Mutating a minibinder against dihydrofolate reductase-thymidylate synthase

Target sequence: MQVYIIAACARNRVIGINGTLPWSIPLDWKYFLDKTQGRTSIMGRVSAVEYPTNEHRPVIVISRSWQAAGKTAPHTEVATSYSHALELAAARNLPEVWICGGASIYEESLASAHKLFITRVELDVKGDTYFPEWHDHFDVLESREEHDENGTRFAFEVWTKSKPPIV

Starting binder sequence: SELTPEALMMMLMNLMFLIMDMMESGEASEEEIEKYMKQLMKMAPALEGGDQEAFMEAKEELMFEMRRKFPRDFRN

Computed backbone of the complex, before any changes:
Amino acid sequence: MQVYIIAACARNRVIGINGTLPWSIPLDWKYFLDKTQGRTSIMGRVSAVEYPTNEHRPVIVISRSWQAAGKTAPHTEVATSYSHALELAAARNLPEVWICGGASIYEESLASAHKLFITRVELDVKGDTYFPEWHDHFDVLESREEHDENGTRFAFEVWTKSKPPIV
Amino acid sequence: SELTPEALMMMLMNLMFLIMDMMESGEASEEEIEKYMKQLMKMAPALEGGDQEAFMEAKEELMFEMRRKFPRDFRN
């Protein structure tokens, strides 16, 4: 099973301030939706509120509180941890899964993931939430596509590992 | 569109679960919970009426207030 991380960050690795993004890039949102189309995604409970879950976009939500309370919904499974989420995905024989955050889930997934799909936004912004430093885990730049949308410069990057992921 | 009636229903259900968590854990005051529930009540009529724009607007108003409580859990 392949494990892919998808995220967007500023030059200083900011991904948020007070629960918001300091940018809006419609092309990046489309890229995210296109990459996750027809795939299972792993995310936290807050991300699940923002994600368009349906029969073609099933979700594994990582939440101990939701699992303990027996909270369930169509096309949604609940895991108690990142490792439990990977076990649920493996039990379904999924060929790949997409890690969609937040910050703590990004941190936990670096060692086990096969590829990092990261949008590099060419901004230096103040933030309180960061994408983890990843170059010790993802040391091979596979591709980079540069874009400019409404004066905001960014690039879609795909990173891989020279060493096998830690499973 | 990715915002099908099913996707909107799932967003509503997940948002109800999040508010219930905050109430049970004490992460939000009774006054804050009442405010969140009042905003949530705007979403259900919009969903039943098929008004995707009204649904998303009401959701964003509610999430604007709630995001500050979960700075590390938020993703866009």
């Amino acid at each position: 099973m392949q494990v892919y991380i998808i995220a967007a960050c500023a030059r200083n690795r900011v991904i948020g301030i007070n629960g918001t993004l300091p940018w809006s890039i419609p092309l990046d949102w489309k890229y995210f939706l296109d990459k996750t189309q027809g795939r299972t995604s792993i995310m936290g409970r807050v991300s699940a509120v923002e994600y368009p879950t349906n029969e073609h976009r099933p979700v594994i939500v990582i939440s101990r509180s939701w699992q303990a309370a027996g909270k369930t919904a169509p096309h949604t499974e609940v895991a108690t941890s990142y490792s439990h989420a990977l076990e649920l995905a493996a039990a379904r024989n999924l060929p790949e899964v997409w890690i969609c955050g937040g910050a703590s889930i990004y941190e936990e997934s670096l060692a086990s993931a096969h590829k990092l799909f990261i949008t590099r936004v060419e901004l230096d912004v103040k933030g309180d939430t960061y994408f983890p430093e990843w170059h010790d885990h993802f040391d091979v730049l596979e591709s980079r596509e540069e874009h400019d949308e409404n004066g905001t410069r960014f690039a879609f990057e795909v990173w891989t590992k020279s060493k096998p992921p830690i499973v | 569109s990715e915002l099908t009636p099913e996707a909107l229903m799932m967003m509503l259900m997940n948002l109800m679960f999040l508010i219930m968590d905050m109430m049970e854990s004490g992460e939000a005051s009774e006054e804050e919970i009442e405010k969140y529930m009042k905003q949530l009540m705007k979403m259900a009529p919009a969903l039943e009426g098929g008004d995707q724009e009204a649904f998303m607007e009401a959701k964003e108003e509610l999430m604007f207030e709630m995001r500050r409580k979960f700075p590390r859990d938020f993703r866009n």

The target is the bifunctional dihydrofolate reductase-thymidylate synthase from Saprolegniaceae, possibly just one domain of it. The site offers nonpolar surface at target V46, V49, P52, W66 and P74, along with charges at R45, E50, R57 and K71. The 76-residue binder meets it with helix 1, helix 3 and both terminal loops. All the structures and binding effects described here come from computational prediction, not laboratory measurement.

Round 1. With the starting design as the baseline, the mutations are E to D at position 2 and F to Q at position 17. Predicted engagement of the target wanes sharply. Binder E2, in the opening loop, forms a salt bridge with target R57, while F17 on helix 1 rests against target W66, K71 and T72. Shortening the acid or removing the ring could each hurt, but the variant has no reliable pose to inspect.

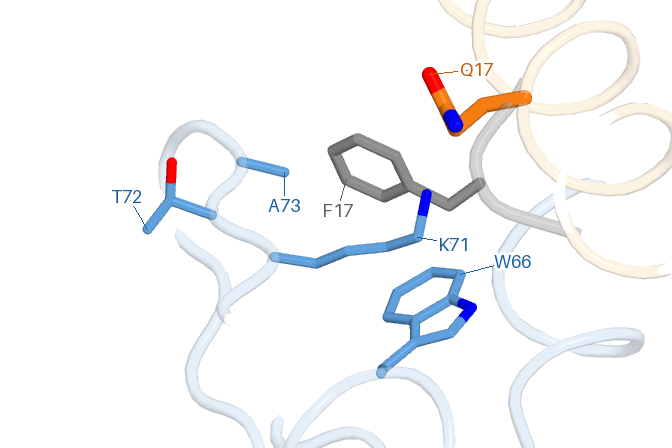
F to Q at position 17, with the old side chain gray, the new one orange, and target W66, K71, T72 and A73 blue. Only one of the repeated predictions is pictured each time, with dashes for its possible hydrogen bonds; the text goes by what most predictions agree on, which may be fewer bonds.

Round 2. Introduce E to L at position 6 and F to W at position 17, and you get a steep decline in predicted binding. Binder E6, on helix 1, hydrogen-bonds to target H75, which a leucine side chain cannot do. Tryptophan keeps position 17 aromatic but may crowd target W66. With the binder's placement now uncertain, both remain suspects.

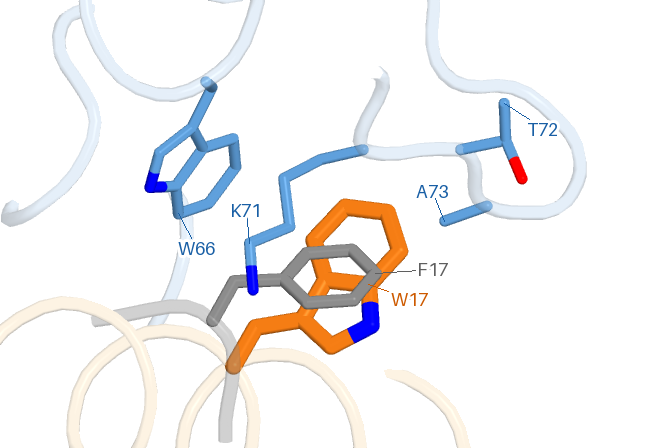
F to W at position 17, beside target W66, K71, T72 and A73.

Round 3. With E to Y at position 6 and N to L at position 76, the design is predicted to bind far worse. In the baseline, binder E6 touches target N54 and H75, and the terminal N76 lies against target L21. Both replacements are larger and less polar, but no convincing complex emerges to show which matters.

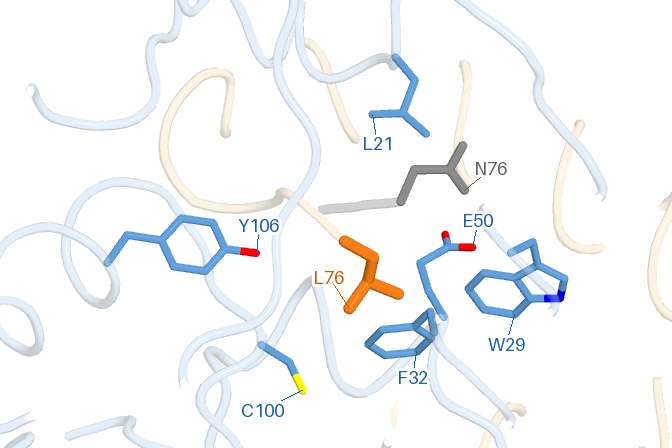
N to L at position 76, among target L21, W29, F32, E50, C100 and Y106.

Round 4. Pairing F to E at position 17 with R to N at position 68 is a large loss for modelled binding, leaving no dependable pose. Binder R68, on helix 3, only grazes target N18, so the likelier culprit is a charge replacing the ring beside target W66.

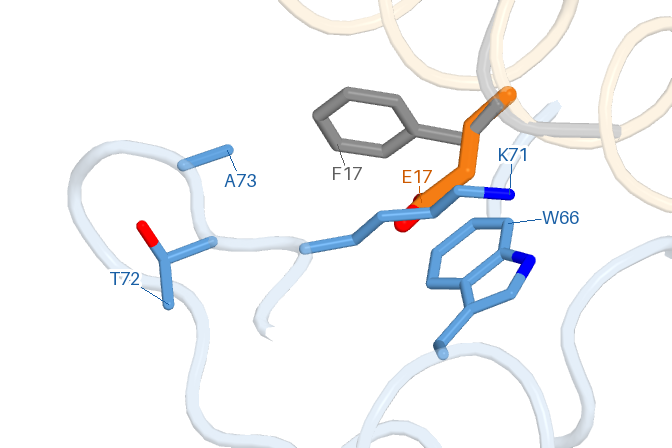
F to E at position 17, overlaid on the earlier pose with target W66, K71, T72 and A73.

Round 5. After A to S at position 7 and E to Q at position 27, the interface is predicted to be more stable, and this becomes the baseline. On helix 1, serine keeps alanine's contact with target P52. Binder loop residue 27 gives up its salt bridge to target R45, while binder E24 gains one to target K71. That trade does not clearly explain the gain.

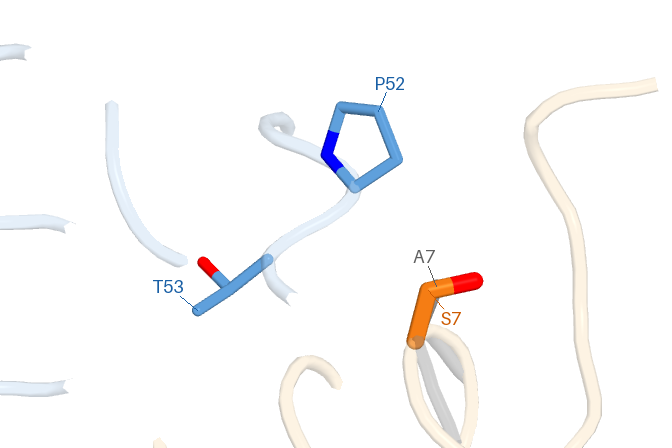
A to S at position 7, next to target P52 and T53.

Round 6. With M to W at position 10 and K to R at position 59, computed engagement falls steeply. Binder M10 on helix 1 nestles among target T53, A73 and P74, and K59 on helix 3 pairs with target E50. Arginine preserves the charge, which makes tryptophan's bulk the likelier problem, though the variant cannot be placed well enough to check.

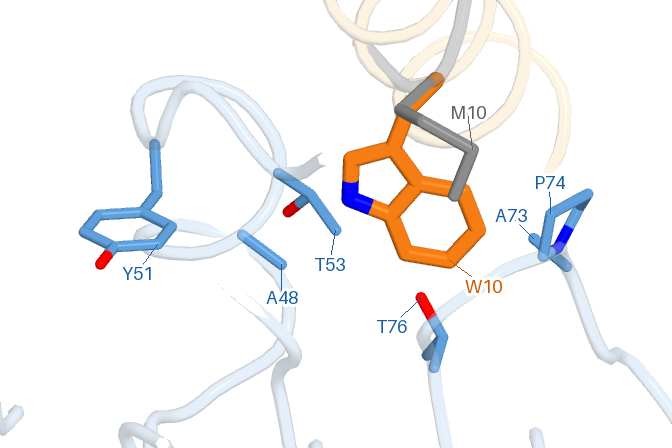
M to W at position 10, overlaid on the earlier pose near target T53, A73 and P74.

Round 7. Introduce M to I at position 13 and N to D at position 76, and predicted binding improves, so both carry forward. Binder N76, by now just brushing target R45 and S63, gives way to an aspartate that, in a shifted pose, sits against target G44 and V46. It hydrogen-bonds to the backbone of target V46 and S47 and to the S47 side chain. These residues lie at the start of a helix, where exposed backbone NH groups typically welcome a negative charge. That may be the benefit, since I13 on helix 1 loses most of methionine's contact with target A73 and P74.

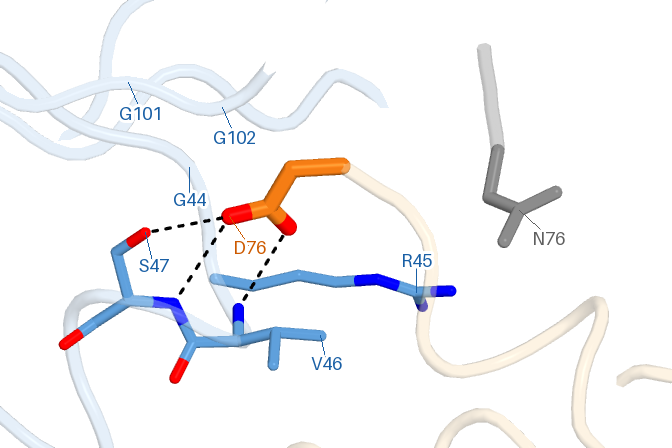
N to D at position 76, with the old binder overlaid on the new pose near target G44, R45, V46 and S47.

Round 8. With E to S at position 6 and D to T at position 76, the design is expected to bind worse. Binder S6 loses the hydrogen bond to target H75, and T76 leaves the start of the target helix to hover near target L21 and W29. New packing by binder R68 and F70 apparently fails to compensate.

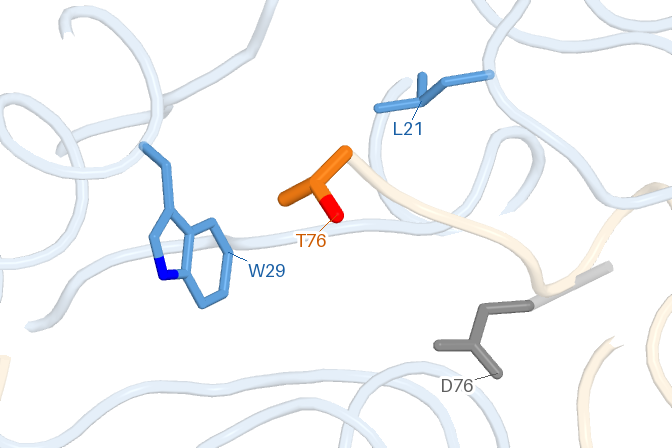
D to T at position 76, with the old binder overlaid on the new pose near target L21 and W29.

Round 9. Combining D to S at position 21 with R to Q at position 67 is a heavy loss for predicted binding. Binder D21 on helix 1 forms salt bridges with target R45 and K71 and hydrogen bonds with target S65 and W66. Binder R67 on helix 3 pairs with target E50 and bonds to the backbone of target G19. Removing both complementary charges may be why no trustworthy pose remains.

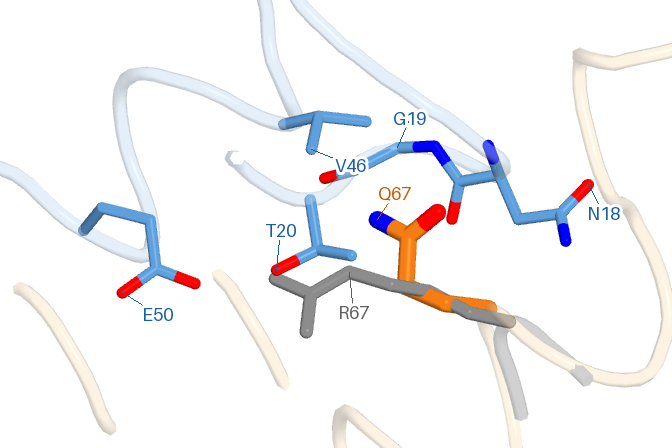
R to Q at position 67, overlaid on the earlier pose with target N18, G19, T20, V46 and E50.

Round 10. After K to A at position 59 and F to N at position 74, the modelled interface is plausibly far less stable, and its geometry is unresolved. Alanine cannot keep the salt bridge to target E50, and asparagine is a poor stand-in for the ring that the binder's tail lays on target V46. Either could be responsible.

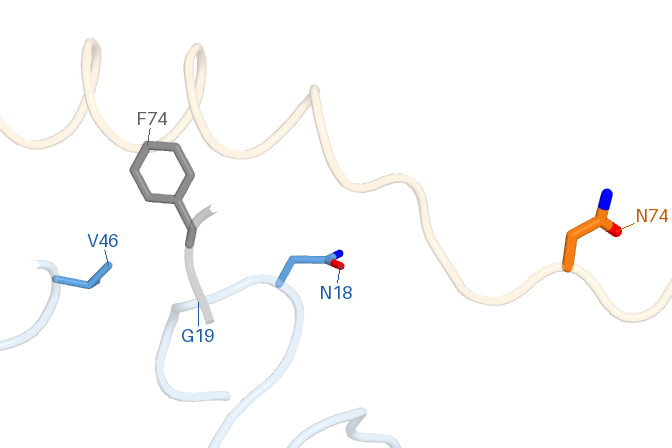
F to N at position 74, overlaid on the earlier pose with target N18, G19 and V46.

Round 11. With E to Q at position 6 and S to K at position 7, predicted engagement drops drastically, with no clear binding mode. Glutamine should ease repulsion from target E55, but may alter the bond to target H75. Lysine may be too long for the spot against target P52, where alanine and serine both fit.

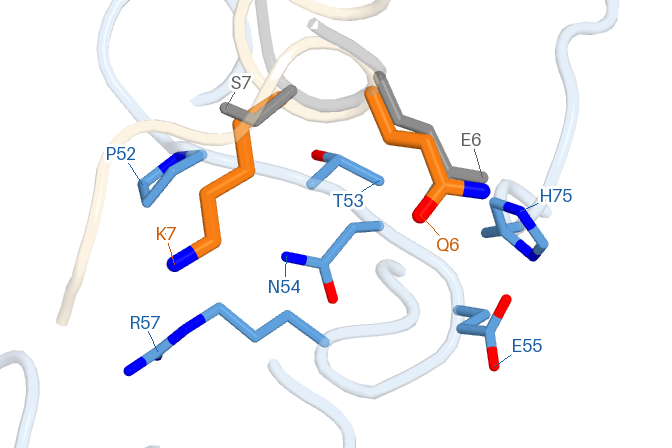
E to Q at position 6 and S to K at position 7, overlaid on the earlier pose near target P52, N54, E55 and H75.

Round 12. Introduce M to V at position 10 alone, and you get better predicted binding and a new baseline. Valine keeps the contacts with target T53 and P74 and yields target A73 to binder I13, while binder E6 settles against target H75. A compact side chain seems to let helix 1 sit more snugly.

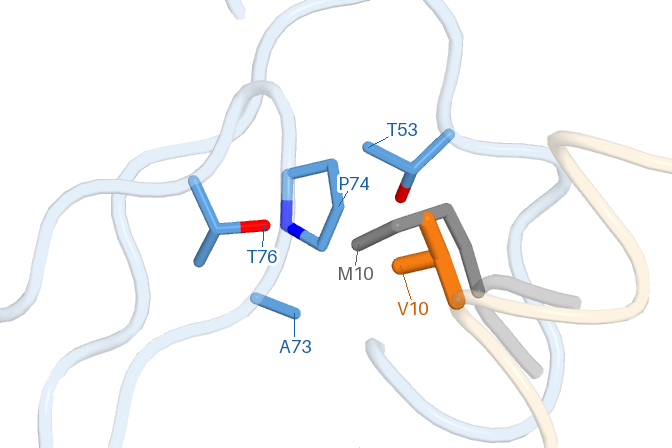
M to V at position 10, among target T53, A73, P74 and T76.

Round 13. With M to L at position 22 and D to M at position 73, the design is computed to bind better, and both mutations stay. Position 22 on helix 1 has no lasting target contact before or after. In the tail, M73 turns a glancing contact into a hydrogen bond from its backbone to target R45. Binder L18 gains packing against target V49 and W66, and binder K59 against V49, although other contacts go, including the bond from binder D21 to target S65. The benefit may be indirect.

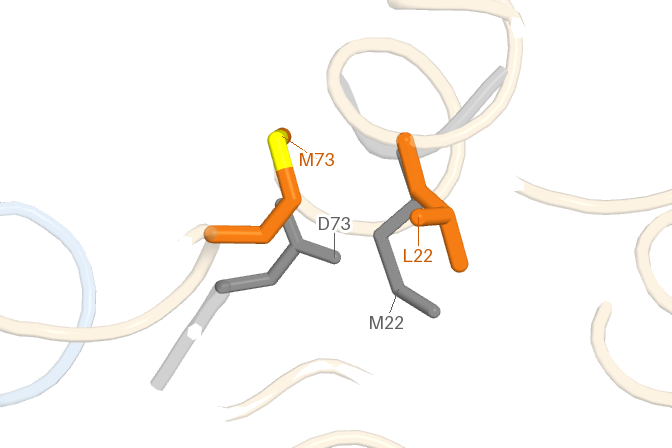
D to M at position 73 and M to L at position 22, with no target residue close enough to draw.

Round 14. Making L to G at position 18 and D to G at position 76 is a loss for predicted binding. Binder L18 on helix 1 covers target R45, V46, V49 and W66, whereas glycine merely skims W66 and may loosen the helix. Binder G76 loses the hydrogen bonds around target S47 and S104. Both changes probably contribute.

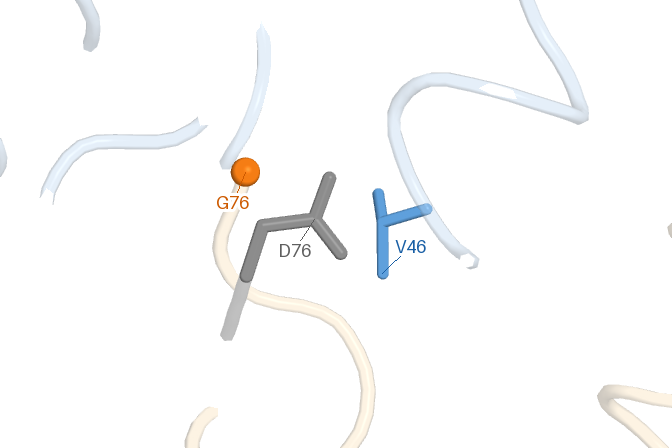
D to G at position 76, with the old binder overlaid on the new pose beside target V46.

Round 15. After E to K at position 2 and D to N at position 76, the modelled interface is about as stable as before, so the baseline stays. Binder K2 loses the packing and the salt bridge to target R57. Binder N76 keeps contact with target V46 and a hydrogen bond to target S47, but less of aspartate's network. New hydrogen bonds from binder S7 to target P52, T53 and N54 may offset the losses.

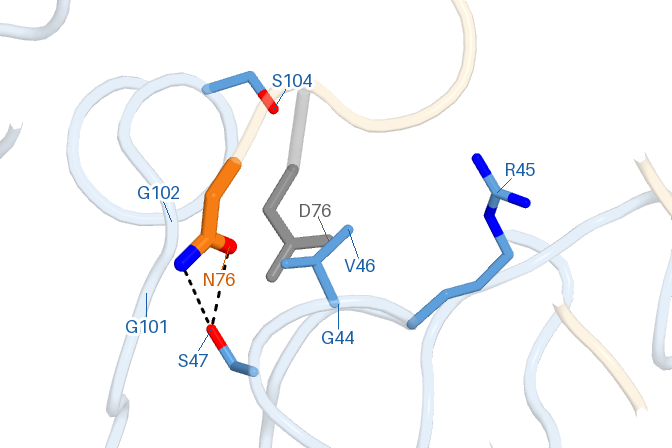
D to N at position 76, near target G44, R45, V46, S47 and S104.

The best design comes from round 13 and is predicted, with a confident interface, to bind far better than the start. It carries the new residues S7, V10, I13, L22, Q27, M73 and D76.

Final sequence: SELTPESLMVMLINLMFLIMDLMESGQASEEEIEKYMKQLMKMAPALEGGDQEAFMEAKEELMFEMRRKFPRMFRD

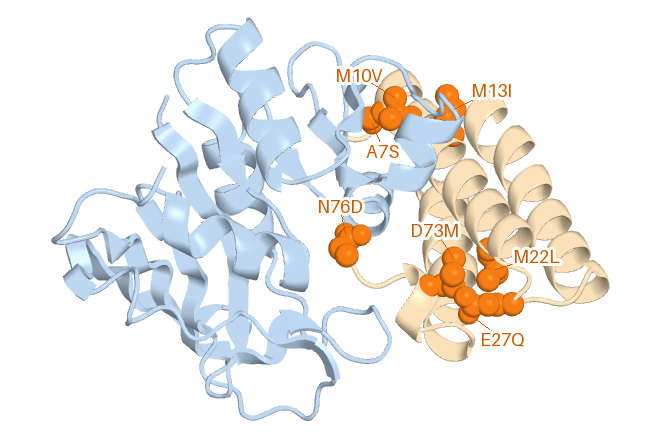
The final complex, with the target pale blue, the binder pale orange and the side chains that differ from the start as orange spheres.

So what does this target want? The predictions favor a largely nonpolar face on helix 1, with binder F17 and L18 against target W66, a compact valine at position 10 and a small residue at position 7. Around it they favor matched charges: binder D21 facing target R45 and K71, E24 facing target K71, and K59 facing target E50. At position 76 they favor aspartate hydrogen-bonding near target S47, with asparagine apparently tolerable.

The predictions disfavor variants that add bulk at binder positions 7 or 10, replace E6 or F17, strip L18 or F74, neutralize D21, K59 or R67, or end in leucine, threonine or glycine. All of those mutations come in pairs, so each warning is provisional, and only the gain from valine at position 10 belongs to a single mutation.